Researcher: The target is a heavy metal-responsive transcriptional regulator from an Acidobacteriota bacterium: MKRRHQTLRIGEVAASSGLTVDAVRYYERVGLLAHDARTTGGFRTYSADIVERLGFIRQAQRLGLTLRDIRELLGPERSRGRQHCQRVRALLTNRLEEIETQMTELKAFRRTLKSALTNCDAALARQTVDECPVVQALTQKRRQNGRSER

The starting minibinder is: DKEFRKILYDEMEKLNAGREALQDEFQRLKKEGAPQEEKAAVASEYNRLHAMFEYVYDILDALAQ

The predicted pose of the binder on its target:
């Protein structure tokens, strides 16, 4: 689609981008939008290109990129092509590493819960439950300390 | 409810600043070859702040309806 000379007011920008007026103003305040330098006649107007930019900004935020990351991706168009793609790749790689690290932590937590459930099931099967084995295991370090004070 | 929305936007800015600091810490730990547990703790806190950021954003979006 060719760029249009048609300009939009903030309400039209919000509607066309699926954002609220407050959200558009927020993105302006935090420096993610290049404000339209056009102030002739007391009107503030935005080019149609801003709608695509806002869509990009919102999706990048959903991926967990910071405002700093997003500013880097919205940098000068002079570095388009390979260099720009390399910057994008670097940011996505860093985000992926963070996600993979979180997944490792969650998988370890899942194993711990499964182990606790297995111990609970075994204890209930014995029908002689003096103390819940899950509770006993959780107090193991406190038990070591308490034993020393005897 | 202009004052409440301002508080929420201020909170989003604080959450983003926290995420940026954790991003820097994660990279430092990676460069230093820190143990996986240490890196995972930073990544977990980042994800918590990201989830909070998205939650506040959703509240602001709902208030504008």
């Amino acid at each position: 689609m060719k760029r249009r000379h048609q300009t939009l007011r903030i309400g039209e920008v919000a509607a066309s981008s699926g954002l609220t007026v407050d959200a558009v103003r927020y993105y302006e305040r935090v420096g993610l939008l290049a404000h339209d330098a056009r102030t002739t006649g007391g009107f503030r107007t935005y080019s149609a290109d801003i709608v695509e930019r806002l869509g990009f900004i919102r999706q990048a935020q959903r991926l967990g990129l910071t405002l700093r990351d997003i500013r880097e991706l919205l940098g000068p168009e002079r570095s388009r092509g390979r260099q720009h793609c390399q910057r994008v790749r670097a940011l996505l790689t860093n985000r992926l590493e963070e996600i993979e690290t979180q997944m490792t932590e969650l998988k370890a937590f899942r194993r711990t819960l499964k182990s606790a459930l297995t111990n609970c099931d075994a204890a209930l099967a014995r029908q002689t439950v003096d103390e819940c084995p899950v509770v006993q295991a959780l107090t193991q370090k406190r038990r070591q300390n308490g034993r020393s004070e005897r | 409810d202009k004052e409440f929305r301002k508080i929420l936007y201020d909170e989003m800015e604080k959450l983003n600043a926290g995420r940026e600091a954790l991003q820097d810490e994660f990279q430092r730990l990676k460069k230093e070859g820190a143990p996986q547990e240490e890196k995972a703790a930073v990544a977990s806190e980042y994800n918590r702040l990201h989830a909070m950021f998205e939650y506040v954003y959703d509240i602001l979006d709902a208030l504008a309806q």

Where do they meet?

Modeller: The binder's two helices lie across a mostly helical site. It includes the target's Asp22, Tyr26 and Arg29, a stretch from Arg58 to Asp69 containing a loop, and a glutamate-rich helix from Asn94 to Glu105. All structures and binding changes here are computed, not measured, and reflect how a structure prediction model rates each variant's interface.

Researcher: What does Q23M/A40F/E54V do?

Modeller: It is predicted to be harmful. Met23 gives up glutamine's hydrogen bonds to the target's Arg68 and Asp69 and rests against Glu98 instead. Val54 cannot keep the salt bridge to target Arg58. Phe40 reaches more of the target than alanine does, but apparently too little to compensate.

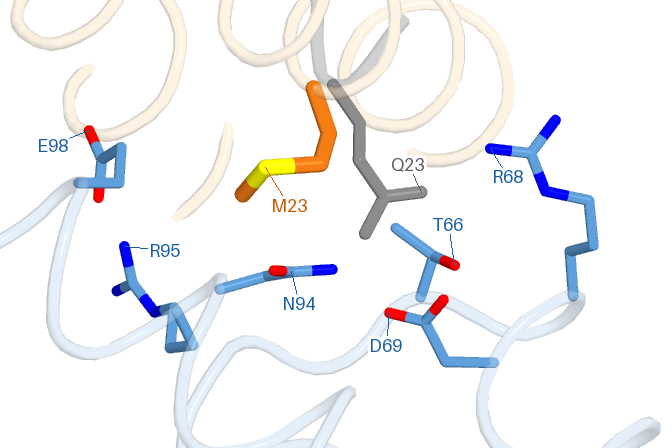
Q23M near target Arg68, Asp69 and Glu98, with the old side chain gray, the new one orange and target residues blue. In every panel, a dashed line is a polar contact in that particular model; only those that persist from model to model count as bonds in the text.

Researcher: And R5Y/A43V/Y57L?

Modeller: This mutant comes out about level in the prediction, so the baseline stays. Tyr5 loses arginine's salt bridge to target Asp22, Val43 trades target Gln102 for Glu98, and Leu57 adds contact with target Arg62. The binder's Glu54 also loses its salt bridge, while Arg19 gains a backbone hydrogen bond to target Gly64. Gains and losses may cancel.

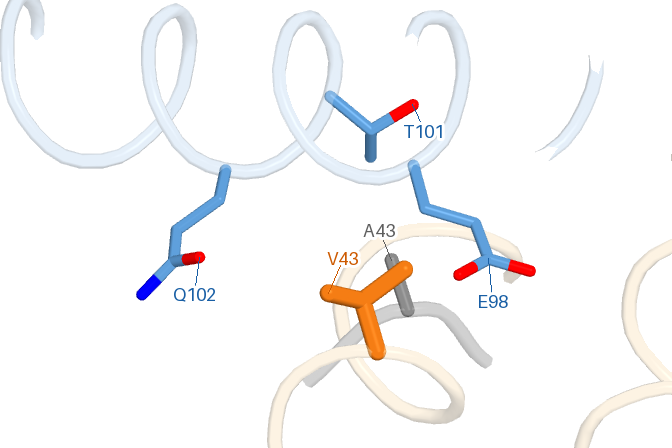
A43V beside target Glu98, Thr101 and Gln102.

Researcher: How does Y9M/N16D fare?

Modeller: It scores above the starting design and becomes the baseline. Met9 still lies against the target's Asp22 and Tyr26, though without tyrosine's hydrogen bond. Asp16 switches its hydrogen bond from the backbone of target Leu67 to Tyr26. The binder's Met12 and Phe53 gain contacts with that tyrosine too, and Asp10 pairs with target Arg29. The two substitutions together may let the binder settle around Tyr26.

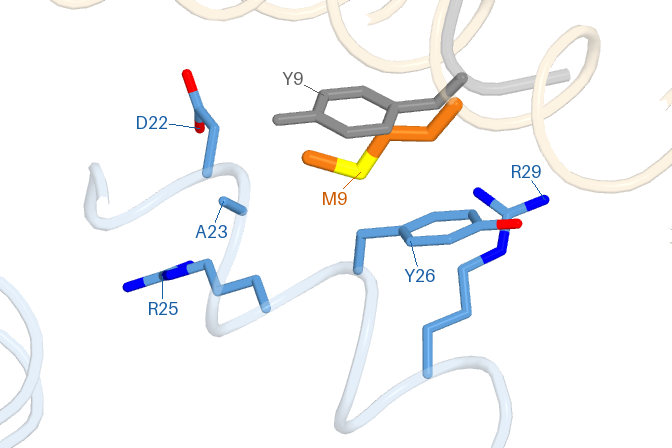
Y9M among target Asp22, Tyr26 and Arg29.

Researcher: What about M12R/R19M/E54R?

Modeller: By the model, it is far less likely to bind, and cannot be placed reliably. In the baseline, Met12 lies against target Tyr26, Arg19 only grazes the target's loop, and Glu54 pairs with target Arg58. Arginine at 54 would turn that attraction into repulsion, while arginine at 12 would put charge into a hydrophobic contact.

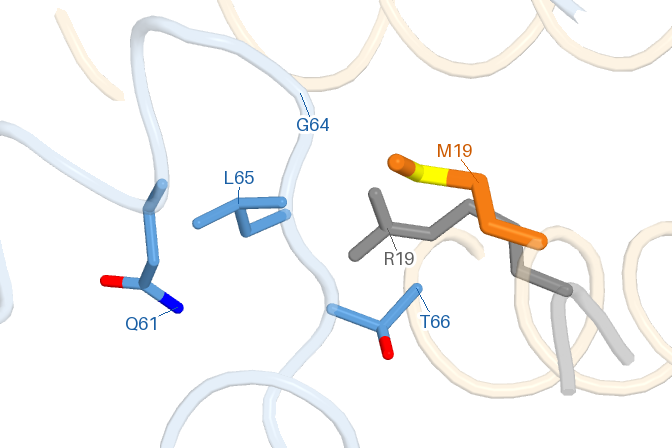
R19M by target Gln61, Gly64, Leu65 and Thr66.

Researcher: What happens with M9Y/Q27F/E54S?

Modeller: It falls far behind in the prediction. Tyr9 hydrogen-bonds to the backbone of target Ala23, and Phe27 reaches target Arg95 as well as Asn94. But Ser54 lets go of target Arg58, which pairs with the binder's Asp61 instead. The binder also loses its hydrogen bonds to Tyr26 and Asp10's salt bridge, which may matter more than the added aromatic contact.

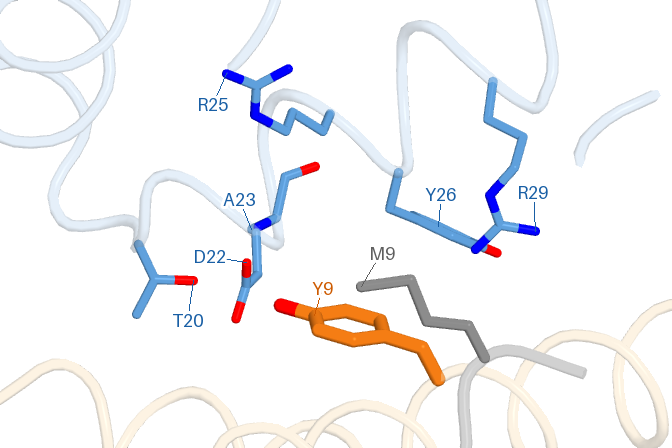
M9Y near target Asp22, Ala23 and Tyr26.

Researcher: And E13K/F53L?

Modeller: That pair is predicted to be very damaging. Lys13 touches target Tyr26 but forfeits glutamate's salt bridge to target Arg29. Leu53 makes no lasting contact, whereas phenylalanine reaches the target's Tyr26 and Gln61. The binder's Tyr57 gains hydrogen bonds, yet these seem a poor replacement.

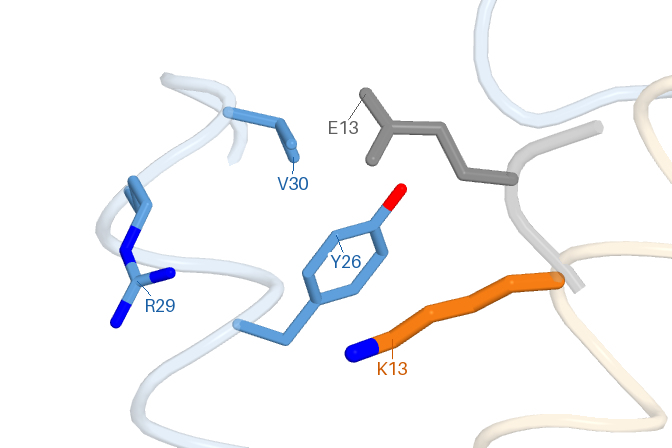
E13K facing target Tyr26, Arg29 and Val30.

Researcher: What does F53L/A64L give?

Modeller: It scores far below the baseline, with no dependable binding geometry. Leucine at 64 may crowd target Thr20, which alanine touches. Both mutants carrying F53L fare badly, suggesting the ring's reach matters, though neither isolates it.

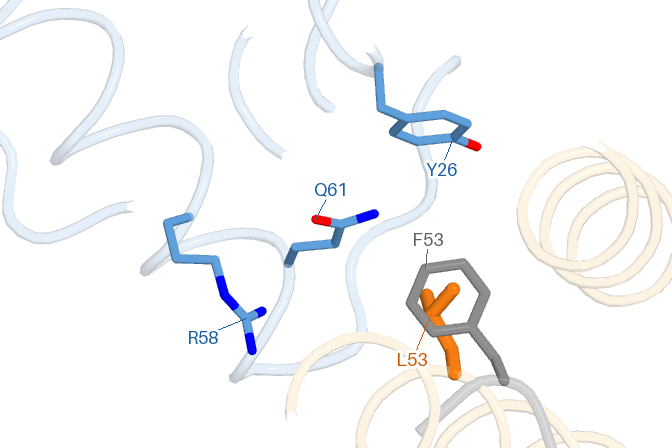
F53L near target Tyr26, Arg58 and Gln61.

Researcher: How about M9E/A64N?

Modeller: The model finds it much less likely to bind and leaves its position uncertain. Glu9 would replace methionine's contact with target Tyr26 and Asp22 with a negative charge beside that aspartate. Asn64 would add polar bulk at target Thr20.

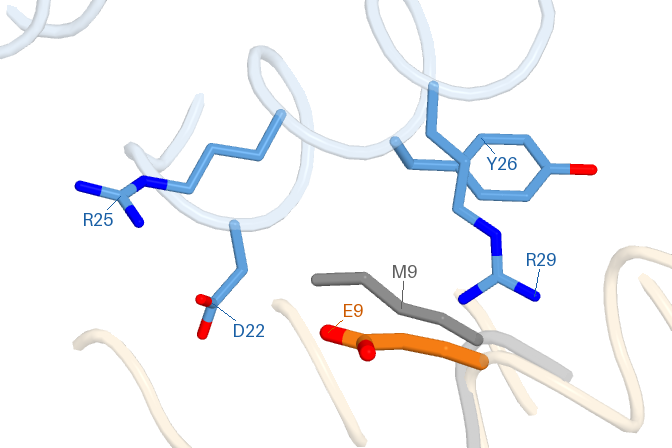
M9E overlaid on the earlier design's pose, near target Asp22 and Tyr26.

Researcher: And Q23L/D24N/E54I?

Modeller: It is predicted to be severely harmful, and no reliable complex emerges. Leu23 cannot make glutamine's hydrogen bonds to the target's Thr66, Arg68 and Asp69. Asn24 and Ile54 remove the charges that pair with target Arg68 and Arg58. Losing so much polar complementarity is a plausible cause.

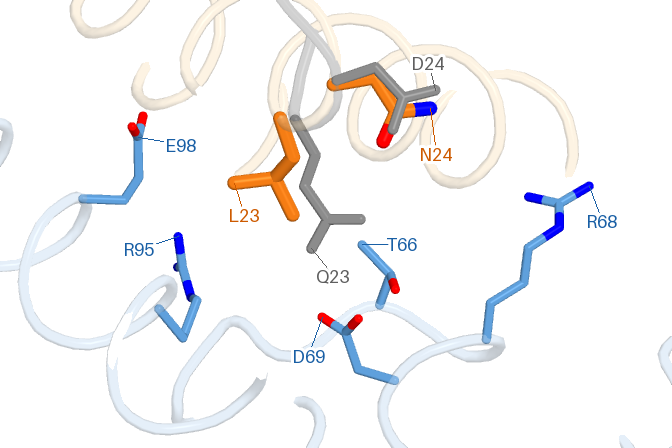
Q23L/D24N near target Thr66, Arg68 and Asp69.

Researcher: What comes of Q36N/V42A/Y46K?

Modeller: This mutant comes out ahead in the prediction, and all three substitutions join the baseline. Lys46 leaves tyrosine's contacts with target Gly64 and Thr66 and forms a salt bridge with Glu98, despite the like charge of target Arg95 nearby. Asn36 hydrogen-bonds to target Glu105 and the Thr101 backbone, where glutamine has no lasting contact. Position 42 stays off the interface. A better match to the acidic helix probably explains the gain.

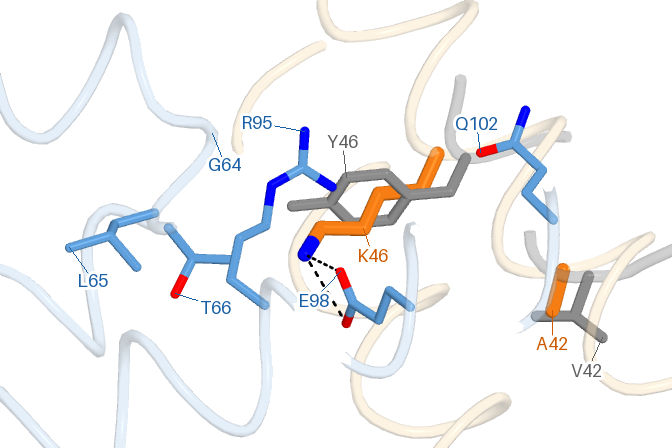
Y46K/V42A, with target Gly64, Thr66, Arg95 and Glu98.

Researcher: What about A40F/N47S/E54R?

Modeller: It lands far below the new baseline in the prediction, without a trustworthy placement. Phe40 may be too bulky where alanine meets target Thr101 and Glu105. Ser47 may be too short for asparagine's hydrogen bonds to target Arg95 and Gln102, and Arg54 would again face target Arg58.

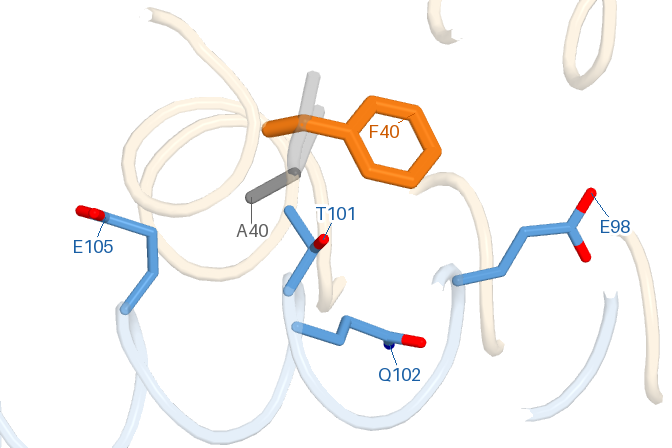
A40F overlaid on the earlier design's pose, beside target Thr101 and Glu105.

Researcher: And M12L/D61N?

Modeller: Together they are predicted to be highly damaging, and the model cannot settle on a complex. Branched leucine may fit target Tyr26 less well than flexible methionine. Asparagine could in principle keep aspartate's hydrogen bond to target Thr20. The contacts do not explain so large a drop.

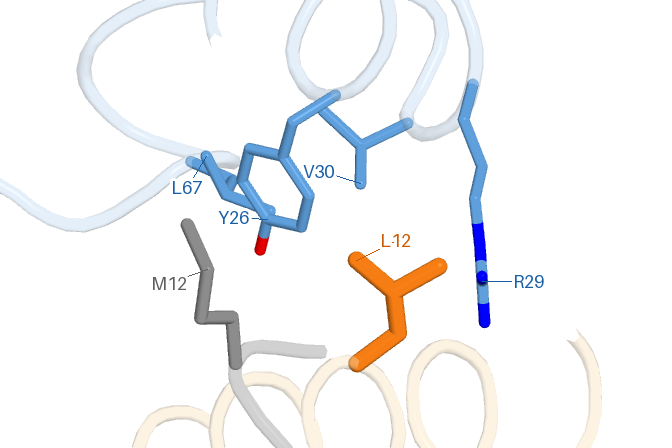
M12L overlaid on the earlier design's pose, near target Tyr26 and Leu67.

Researcher: How does E37G/S44T/A64Y do?

Modeller: It scores far below the baseline, and its docking is uncertain. Glu37 only brushes target Glu105, but glycine could loosen the binder's helix. Thr44 adds a branch against target Gln102, and Tyr64 a large ring at target Thr20.

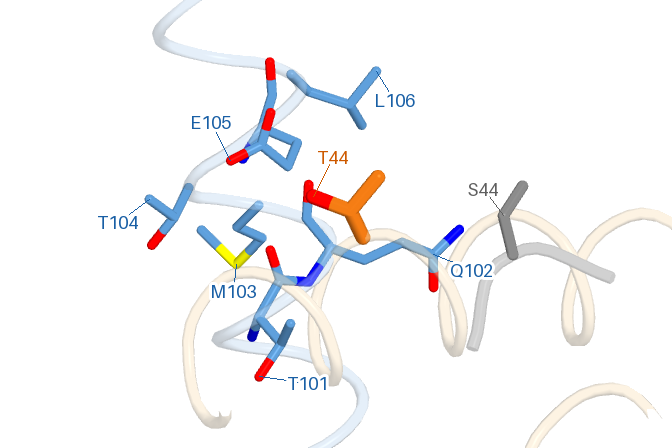
S44T overlaid on the earlier design's pose, near target Gln102 and Glu105.

Researcher: What about E37P/L60R?

Modeller: Binding is far less likely, by the model, which finds no convincing arrangement. Proline could distort the binder's second helix. Arg60 might seem a good partner for target Asp22, which leucine touches, but the binder's Arg5 already pairs with it, so the charges may compete.

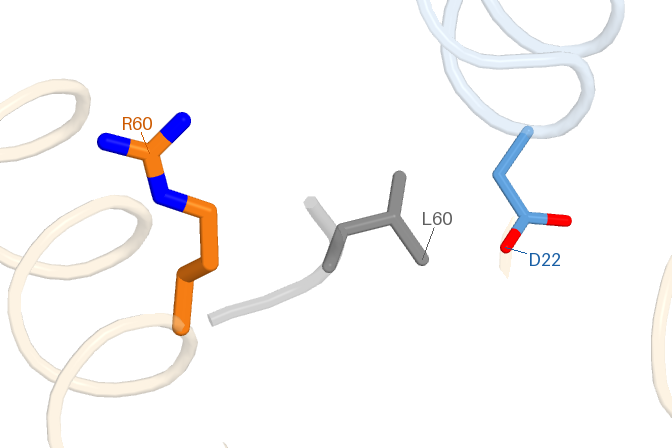
L60R overlaid on the earlier design's pose, beside target Asp22.

Researcher: And R19M/Q27H/D61N?

Modeller: It is predicted to be helpful and becomes the baseline. Met19 exchanges arginine's hydrogen bonds to the backbone of target Gly64 and Leu65 for contact with Thr66. His27 sits more fully against target Asn94 than glutamine does, and Asn61 keeps the hydrogen bond to target Thr20. The binder's Asp16 moves its hydrogen bond back to target Leu67. Closer packing may account for the gain. R19M and D61N each appear earlier in losing mutants, which suggests that their companions or the surrounding design are at fault there.

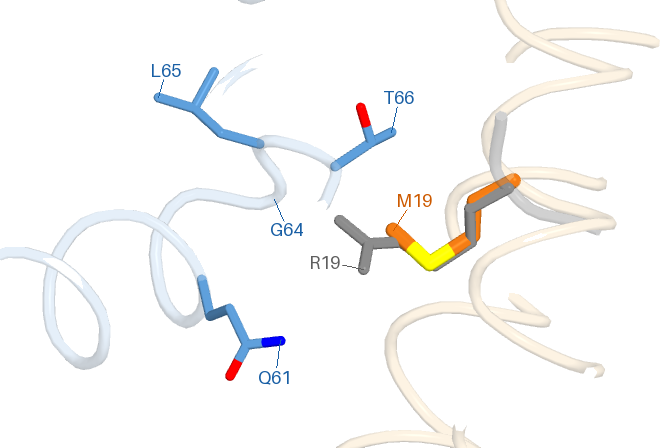
R19M alongside target Gly64, Leu65 and Thr66.

Researcher: What does R5L/K39E/A43I do?

Modeller: It comes out far behind in the prediction, with no credible bound position. Leu5 removes the salt bridge to target Asp22, although the level mutant with R5Y loses that too. Lys39 scarcely reaches target Thr101, but glutamate would bring negative charge toward an acidic helix. Ile43 may crowd target Glu98 and Gln102.

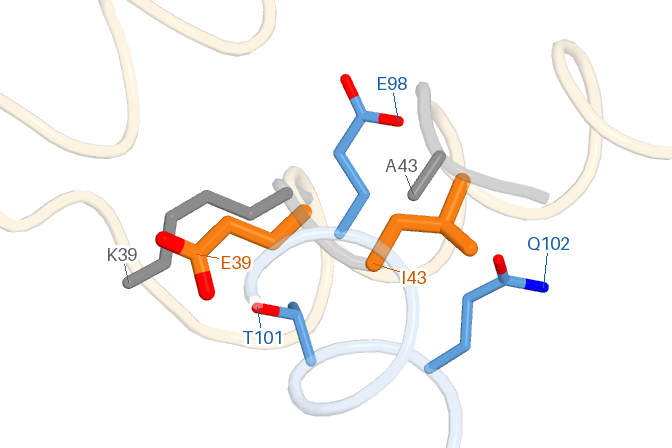
A43I/K39E overlaid on the earlier design's pose, near target Glu98, Thr101 and Gln102.

Researcher: Which design is best overall?

Modeller: The one carrying Y9M/N16D/R19M/Q27H/Q36N/V42A/Y46K/D61N. It scores far above the start, and its predicted interface is confident: DKEFRKILMDEMEKLDAGMEALQDEFHRLKKEGAPNEEKAAAASEKNRLHAMFEYVYDILNALAQ

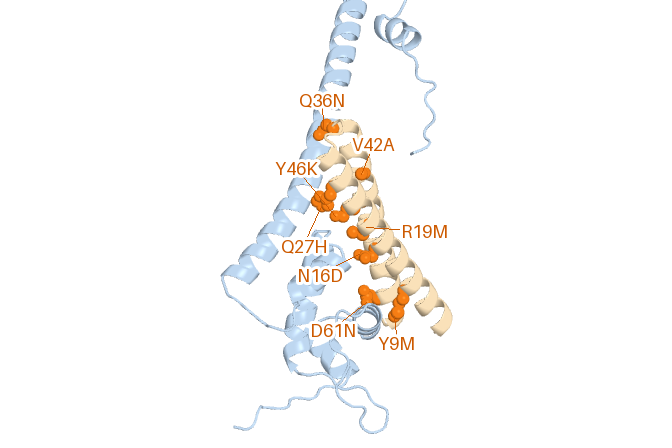
The whole final complex, with the target pale blue, the binder pale orange and side chains that differ from the start as orange spheres.

Researcher: So what does this target want from a binder?

Modeller: The predictions favor hydrophobic contact around target Tyr26, supplied by the binder's Met9, Met12 and Phe53, with Met19 against target Thr66. They also favor matched charges. The binder's Asp10 and Glu13 meet target Arg29, Asp24 meets Arg68, and Glu54 meets Arg58. Its Arg5, Lys30 and Lys46 meet target Asp22, Glu97 and Glu98, respectively. Polar side chains at binder positions 16, 23, 36, 47 and 61 provide hydrogen bonds, and His27 fits against target Asn94.

The predictions argue against replacing Glu54, shrinking Phe53, putting charge at 9 or 12, enlarging Ala40 or Ala64, and placing glycine or proline at 37. Every mutant changes several residues at once, so these preferences are inferences from combinations.